Researcher: The target is a GNAT family N-acetyltransferase from Prolixibacter: MVKIRAYRKEDFDKVVRLHRTALEAIGMYRGEGPWDDDLPYLDTIYGGDNGYFLVGENEGQIVAMGAFRKTTNQLCEIKRMRVHPDYQGTGLAKELYMNLEKEAVSRGYSKFHLETSEPQIGARKFYQKVGFRETGTAIIDGTLSVLMEKDLPQK

The starting design is a 69-residue minibinder: MDLFDRAAEVREALYRGDVPETRERGRAFLEKAAELEAAGREDPDVLVASILYAIKWGRFERQEARRRR

Predicted structure:
């Protein structure tokens, strides 16, 4: 059974491993480089009042993760949503997302936003299923990305 | 307008591909951050906003370097 809990600093290597494994499974891993510049700052960005980082753990392995971080007082950004390939199609991504949404609403945010590479069809479909809409595109790190947003329920 | 608002303006200009505006907003962010640091403010929000800005600035610089090649 996968247990969803807050990220801890000791999870760093396992989170990096999940990040690589999930992207490799869809041919989207670009190697280590500056496009993952937030990885050294996970505790700082996501551990305080301006962020929130969850992991899914099964028998000592991190098999899912997801986070949000503050953009403005009303707007926060979904980041680092990954589910291990062996756990896809099991409802884990939705469970993780719903925990992120509950926390964002609790903190008073009114909108999520995110960006995902244009070829990540599975990610785009998942976000649409949980209520995101596509709002545009942008070139980010030389890659065409789809911009998506969701208005959050009011308390 | 706080540093998070200023960082969001840089993000929006970057996503529009507006290079002059991105540079202008980036300089404005850096000037405000330096002002707050010089005033002796120890604020977790300033630290987090500065890290997020540095990440966005790195994206901008890499895009500009590729475009100029």
């Amino acid at each position: 059974m996968v247990k969803i809990r807050a990220y801890r600093k000791e999870d760093f290597d396992k989170v990096v491993r999940l990040h690589r494994t999930a992207l490799e499974a869809i041919g989207m891993y670009r190697g280590e480089g500056p496009w993952d510049d937030d990885l050294p700052y996970l505790d700082t960005i996501y551990g305080g009042d301006n962020g929130y980082f969850l992991v899914g753990e099964n028998e000592g392995q991190i098999v899912a993760m997801g986070a949000f971080r503050k953009t403005t007082n009303q707007l926060c950004e979904i980041k680092r949503m990954r589910v291990h390939p062996d756990y896809q199609g099991t409802g884990l991504a939705k469970e993780l997302y719903m925990n992120l949404e509950k926390e964002a609403v609790s903190r008073g945010y009114s909108k999520f936003h995110l960006e995902t590479s244009e070829p990540q069809i599975g990610a785009r479909k998942f976000y649409q299923k949980v209520g995101f809409r596509e709002t545009g595109t942008a070139i980010i790190d030389g890659t065409l990305s789809v911009l998506m947003e969701k208005d959050l329920p009011q308390k | 307008m706080d540093l998070f608002d200023r960082a969001a303006e840089v993000r929006e200009a970057l996503y529009r591909g507006d290079v002059p505006e991105t540079r202008e907003r980036g300089r404005a962010f850096l000037e405000k951050a330096a002002e707050l640091e010089a005033a002796g403010r120890e604020d977790p929000d300033v630290l987090v906003a500065s890290i997020l800005y540095a990440i966005k600035w790195g994206r901008f610089e890499r895009q500009e370097a590729r475009r100029r090649r």

Where do they meet?

Modeller: Binder helices 1 and 3 cover a target site that mixes acidic D37, D38, E115 and D141, basic R69 and K70, and nonpolar P34, I45, I140 and L147. The structures and binding effects are computed, so they are plausible estimates rather than measurements.

Researcher: What happens to binding when the binder carries Y to R at position 15?

Modeller: It probably deteriorates. Binder Y15, in helix 1, hydrogen-bonds to target E115 and rests against A138, I140 and L147. With arginine, the binder cannot be placed reliably.

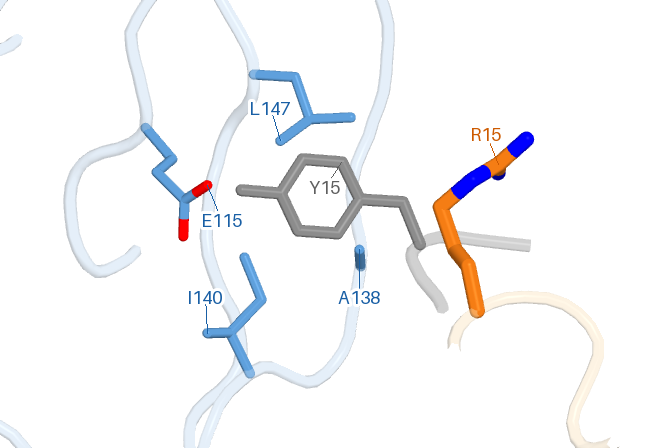
Y to R at position 15, with the old side chain gray, the new one orange, and target E115, A138, I140 and L147 blue. In every panel, a dashed line is a polar contact in that particular model; a bond that most other predictions lack is treated as absent in the text.

Researcher: Might Y to K at position 15 be expected to bind more poorly than the start?

Modeller: Yes, poorer binding is expected. The pose is again uncertain; a flexible, charged chain may be a poor substitute for the ring in this design.

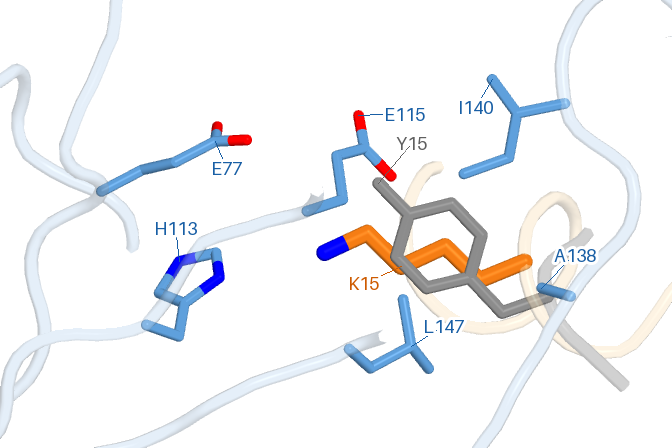
Y to K at position 15, with target E115, A138, I140 and L147.

Researcher: Is R to Q at position 11 harmful or helpful?

Modeller: Very helpful, by prediction, making this the best design so far, on which the next step builds. Binder R11, in helix 1, hydrogen-bonds to target H113, whereas glutamine only grazes E77 and H113. Binder R59 also loses its salt bridge to target D141. These losses don't explain the gain.

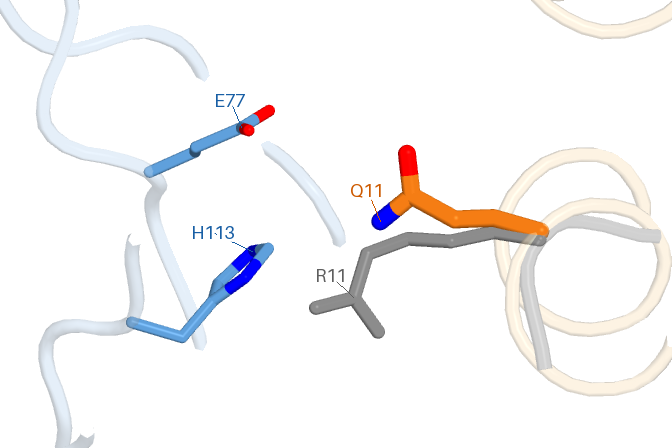
R to Q at position 11, with target E77 and H113.

Researcher: With binder Q11 kept, what does Y to R at position 15 do?

Modeller: Binding probably deteriorates sharply. The ring covering target A138, I140 and L147 is gone, and no dependable pose emerges.

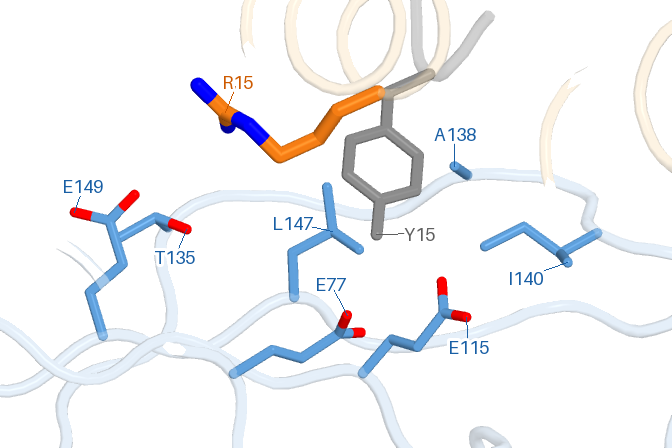
Y to R at position 15, with target E115, A138, I140 and L147.

Researcher: Might I to L at position 55 weaken binding?

Modeller: Yes, far poorer binding is expected. Binder I55, in helix 3, lies against target D37 and D38. Leucine is just as large yet leaves the pose uncertain, suggesting that shape matters here.

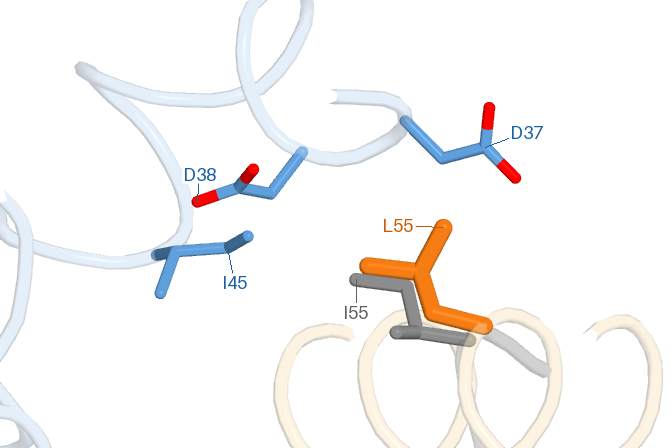
I to L at position 55, with target D37, D38 and I45.

Researcher: Is combining Y to R at position 15, D to S at position 45 and I to L at position 55 harmful or helpful?

Modeller: Very harmful, by prediction, with no trustworthy pose. Binder D45 hydrogen-bonds to target N50, but the other two replacements already hurt separately, so serine's effect is unknown.

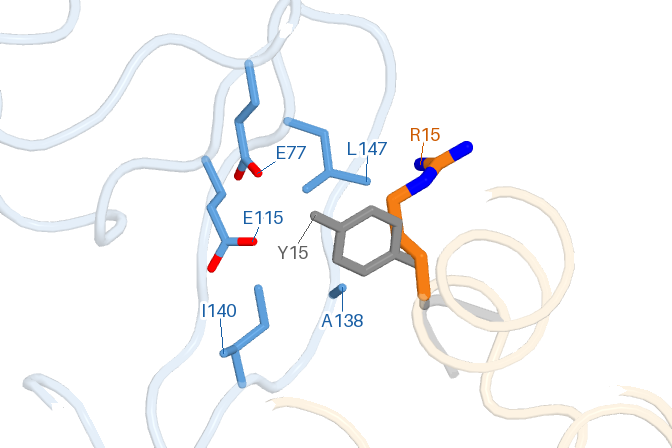
Y to R at position 15, laid onto the earlier design's pose, with target E115, I140 and L147.

Researcher: What happens with A to R at position 28, K to E at position 56 and R to Y at position 62?

Modeller: Binding probably improves, and all three join the best design so far. Binder position 62 gives up salt bridges to target D37 and D141, and its new ring lies against P34, W35 and D141. Binder E56 removes a positive charge beside target R69, possibly easing repulsion. Position 28, in helix 2, makes no lasting contact either way.

Elsewhere, binder R59 regains its bridge to target D141 but leaves I140, binder Y15 loses its hydrogen bond, and binder L47 leaves target T44. No single replacement can be credited from this step.

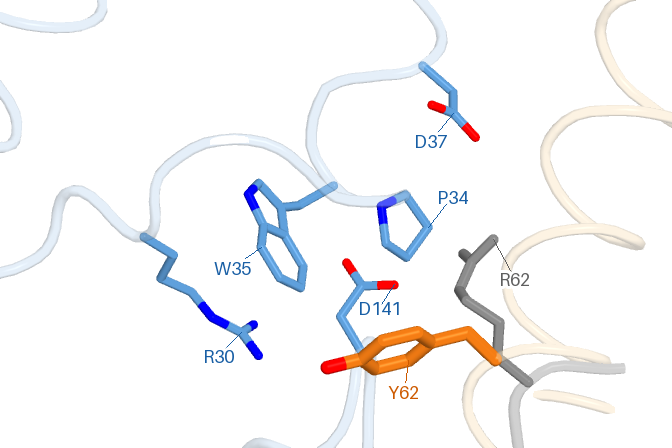
R to Y at position 62, with target P34, W35, D37 and D141.

Researcher: Might Y to R at position 15 bind more poorly in this background?

Modeller: No; predicted binding is similar, and tyrosine stays. Arginine loses target L147 but still contacts A138 and I140 and forms a salt bridge with E115, while binder L47 returns to target T44. With tyrosine's hydrogen bond already gone, the trade may now be even.

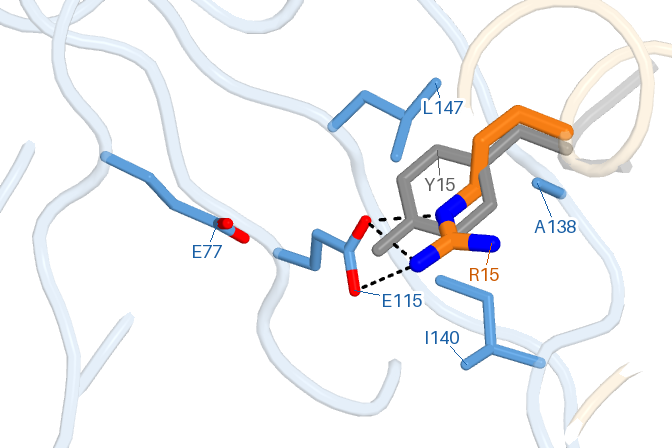
Y to R at position 15, with target E115, A138, I140 and L147.

Researcher: Is G to R at position 58 harmful or helpful?

Modeller: Helpful, the prediction suggests, and it is carried forward. Glycine, in helix 3, hardly reaches target P34. Arginine lies along P34 and D37 and forms a salt bridge with D37, plausibly filling empty space with a complementary charge.

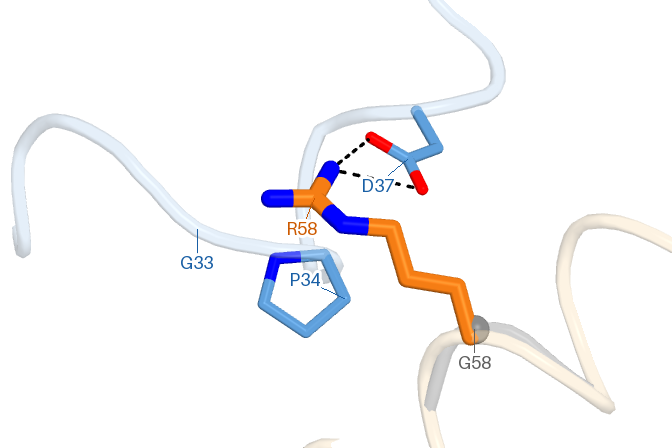
G to R at position 58, with target G33, P34 and D37.

Researcher: What happens with A to V at position 8, Y to F at position 15 and I to V at position 55?

Modeller: Binding probably deteriorates greatly, and the pose is unresolved. The binder gains bulk near target T71 and T72, loses the tyrosine hydroxyl, and offers a smaller side chain to target D37 and D38. Their effects cannot be separated.

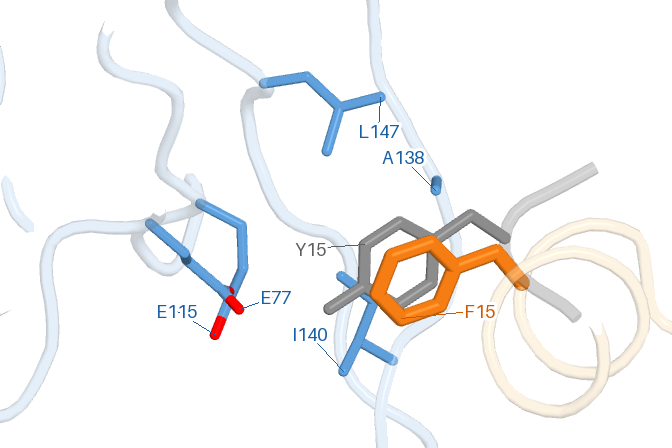
Y to F at position 15, with target E115, A138, I140 and L147.

Researcher: Might D to K at position 5, V to T at position 48 and Q to N at position 63 weaken binding?

Modeller: Yes, poorer binding is expected. Binder position 5 still only brushes target T71 and T72, and binder T48 gains a hydrogen bond to target N50. The shorter binder N63 loses glutamine's hydrogen bond to the target D141 backbone, which may outweigh that gain.

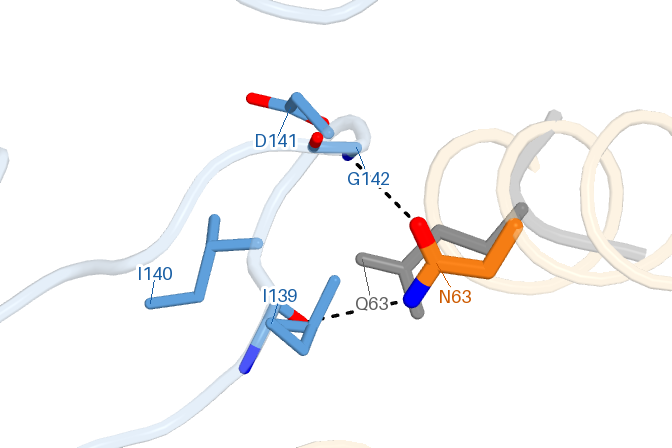
Q to N at position 63, with target I139, D141 and G142.

Researcher: Is R to Y at position 58 harmful or helpful?

Modeller: Very harmful, as modelled, leaving no reliable placement. Tyrosine cannot reproduce arginine's salt bridge with target D37, and its rigid ring may fit badly beside P34.

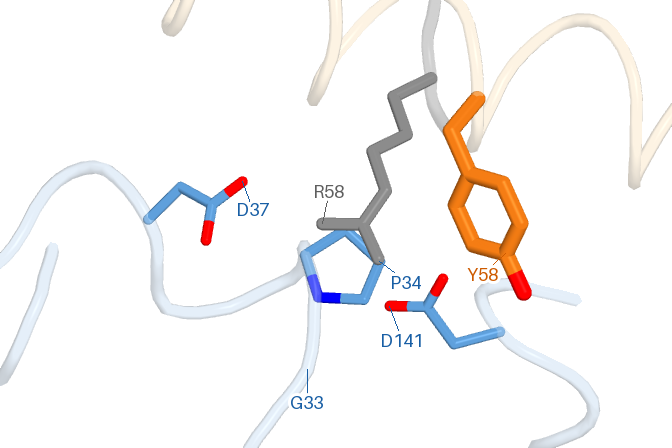
R to Y at position 58, with target P34 and D37.

Researcher: What comes of V to W at position 48, I to L at position 51 and R to K at position 58?

Modeller: Predicted binding falls steeply. Where valine made glancing contact, binder W48 presses against target I45, N50 and K70 and hydrogen-bonds to the I45 backbone. Binder L51 keeps target Y41 but swaps I45 for T44. Binder K58 retains the bridge to target D37 without arginine's packing. Target R69 gains a bridge to binder E56 but now sits near positive binder R59. Lost packing or repulsion could be responsible, though neither is isolated.

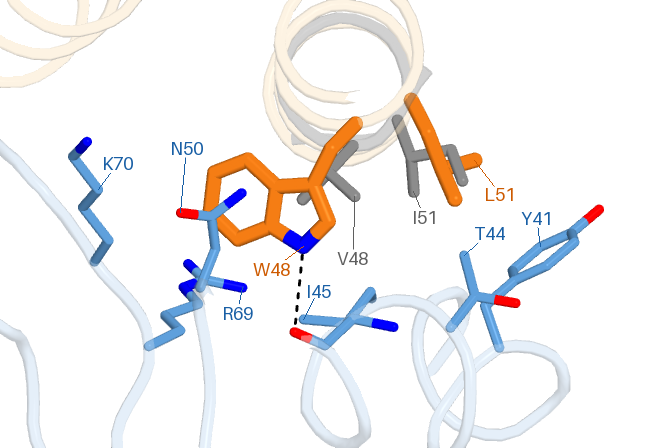
V to W at position 48 and I to L at position 51, with target Y41, T44, I45, N50 and K70.

Researcher: Might Y to R at position 62 bind more poorly?

Modeller: Yes, weaker binding is expected. Arginine bridges to target D37 but loses the ring's contacts with W35 and D141. Binder R58 loses its packing and binder Q63 its hydrogen bond, despite some new packing elsewhere. The two arginines may compete for target D37.

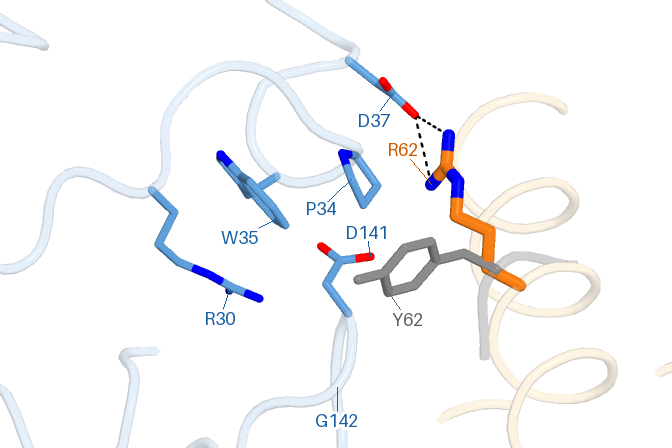
Y to R at position 62, with target P34, W35, D37 and D141.

Researcher: Are Q to S at position 11, I to F at position 55 and Q to E at position 63 together harmful or helpful?

Modeller: Very harmful, by prediction, with no settled pose. Serine shortens a side chain with little contact, phenylalanine may crowd target D37 and D38, and glutamate may repel target D141. Any could contribute.

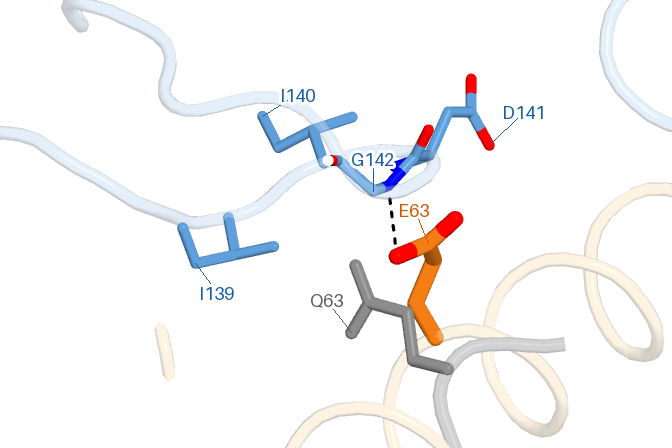
Q to E at position 63, with target I139, D141 and G142.

Researcher: What happens with Y to R at position 15, R to K at position 58 and Q to R at position 63?

Modeller: Binding probably deteriorates severely. Side chains contacting target L147, D37 and the D141 backbone change together, and the pose is too uncertain to show which matters.

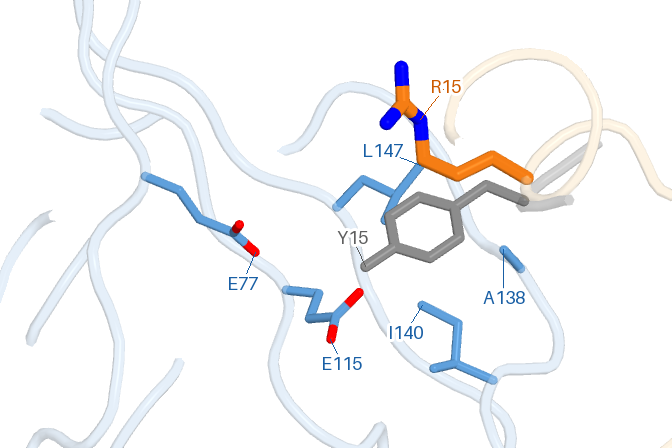
Y to R at position 15, with target E115, A138, I140 and L147.

Researcher: Might Y to F at position 62 weaken binding?

Modeller: No; similar binding is expected, so tyrosine stays. Phenylalanine meets the same target residues, P34, W35 and D141, suggesting that the ring matters more than the hydroxyl.

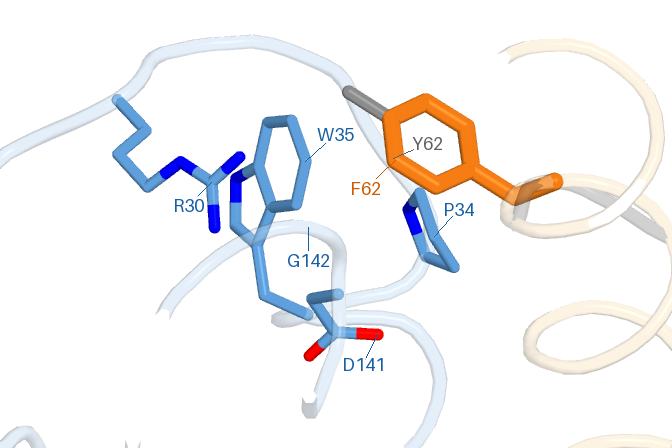
Y to F at position 62, with target P34, W35 and D141.

Researcher: Are L to E at position 52, R to S at position 58 and R to Y at position 66 together harmful or helpful?

Modeller: Very harmful, as computed, and the binder's placement is unclear. Glutamate puts charge where leucine contacts target I45 and R69, and serine cannot form the salt bridge with target D37. Removing a positive charge near target R30 apparently doesn't compensate.

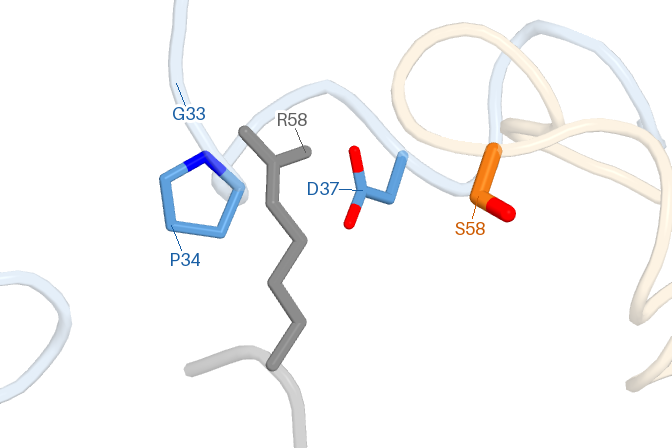
R to S at position 58, laid onto the earlier design's pose, with target G33, P34 and D37.

Researcher: Which design is best overall?

Modeller: The binder carrying Q11, R28, E56, R58 and Y62, which has a confidently modelled interface and is predicted to bind far better than the start: MDLFDRAAEVQEALYRGDVPETRERGRRFLEKAAELEAAGREDPDVLVASILYAIEWRRFEYQEARRRR

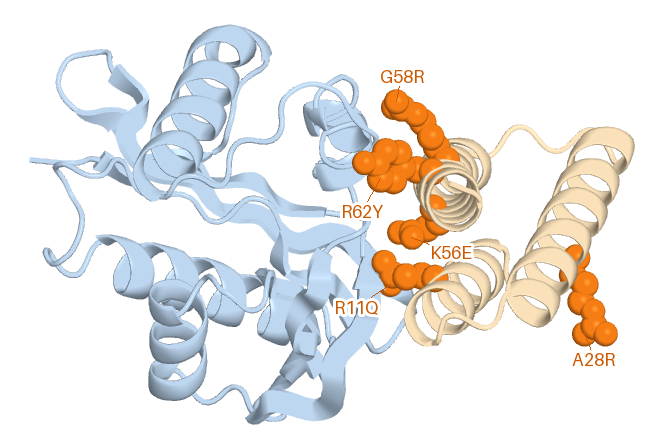
The whole final complex, with the target pale blue, the binder pale orange and side chains that differ from the start as orange spheres.

Researcher: What does this target want from a binder?

Modeller: The predictions favor an interface carried mainly by helix 3: nonpolar binder I51 and L52 against target I45, isoleucine at 55 against target D37 and D38, arginine at 58 reaching target P34 and D37, and an aromatic ring at 62 against target P34 and W35. Binder R59 pairs with target E115 and D141, while binder D45 and Q63 hydrogen-bond to target N50 and the D141 backbone, respectively.

On helix 1, binder F4 covers target N50 and K70. The predictions favor glutamine over arginine at 11, and tyrosine at 15, where arginine is tolerated in only one background. They argue against tyrosine at 58, arginine at 62 alongside binder R58, and replacing binder I55, although only leucine is assessed alone there.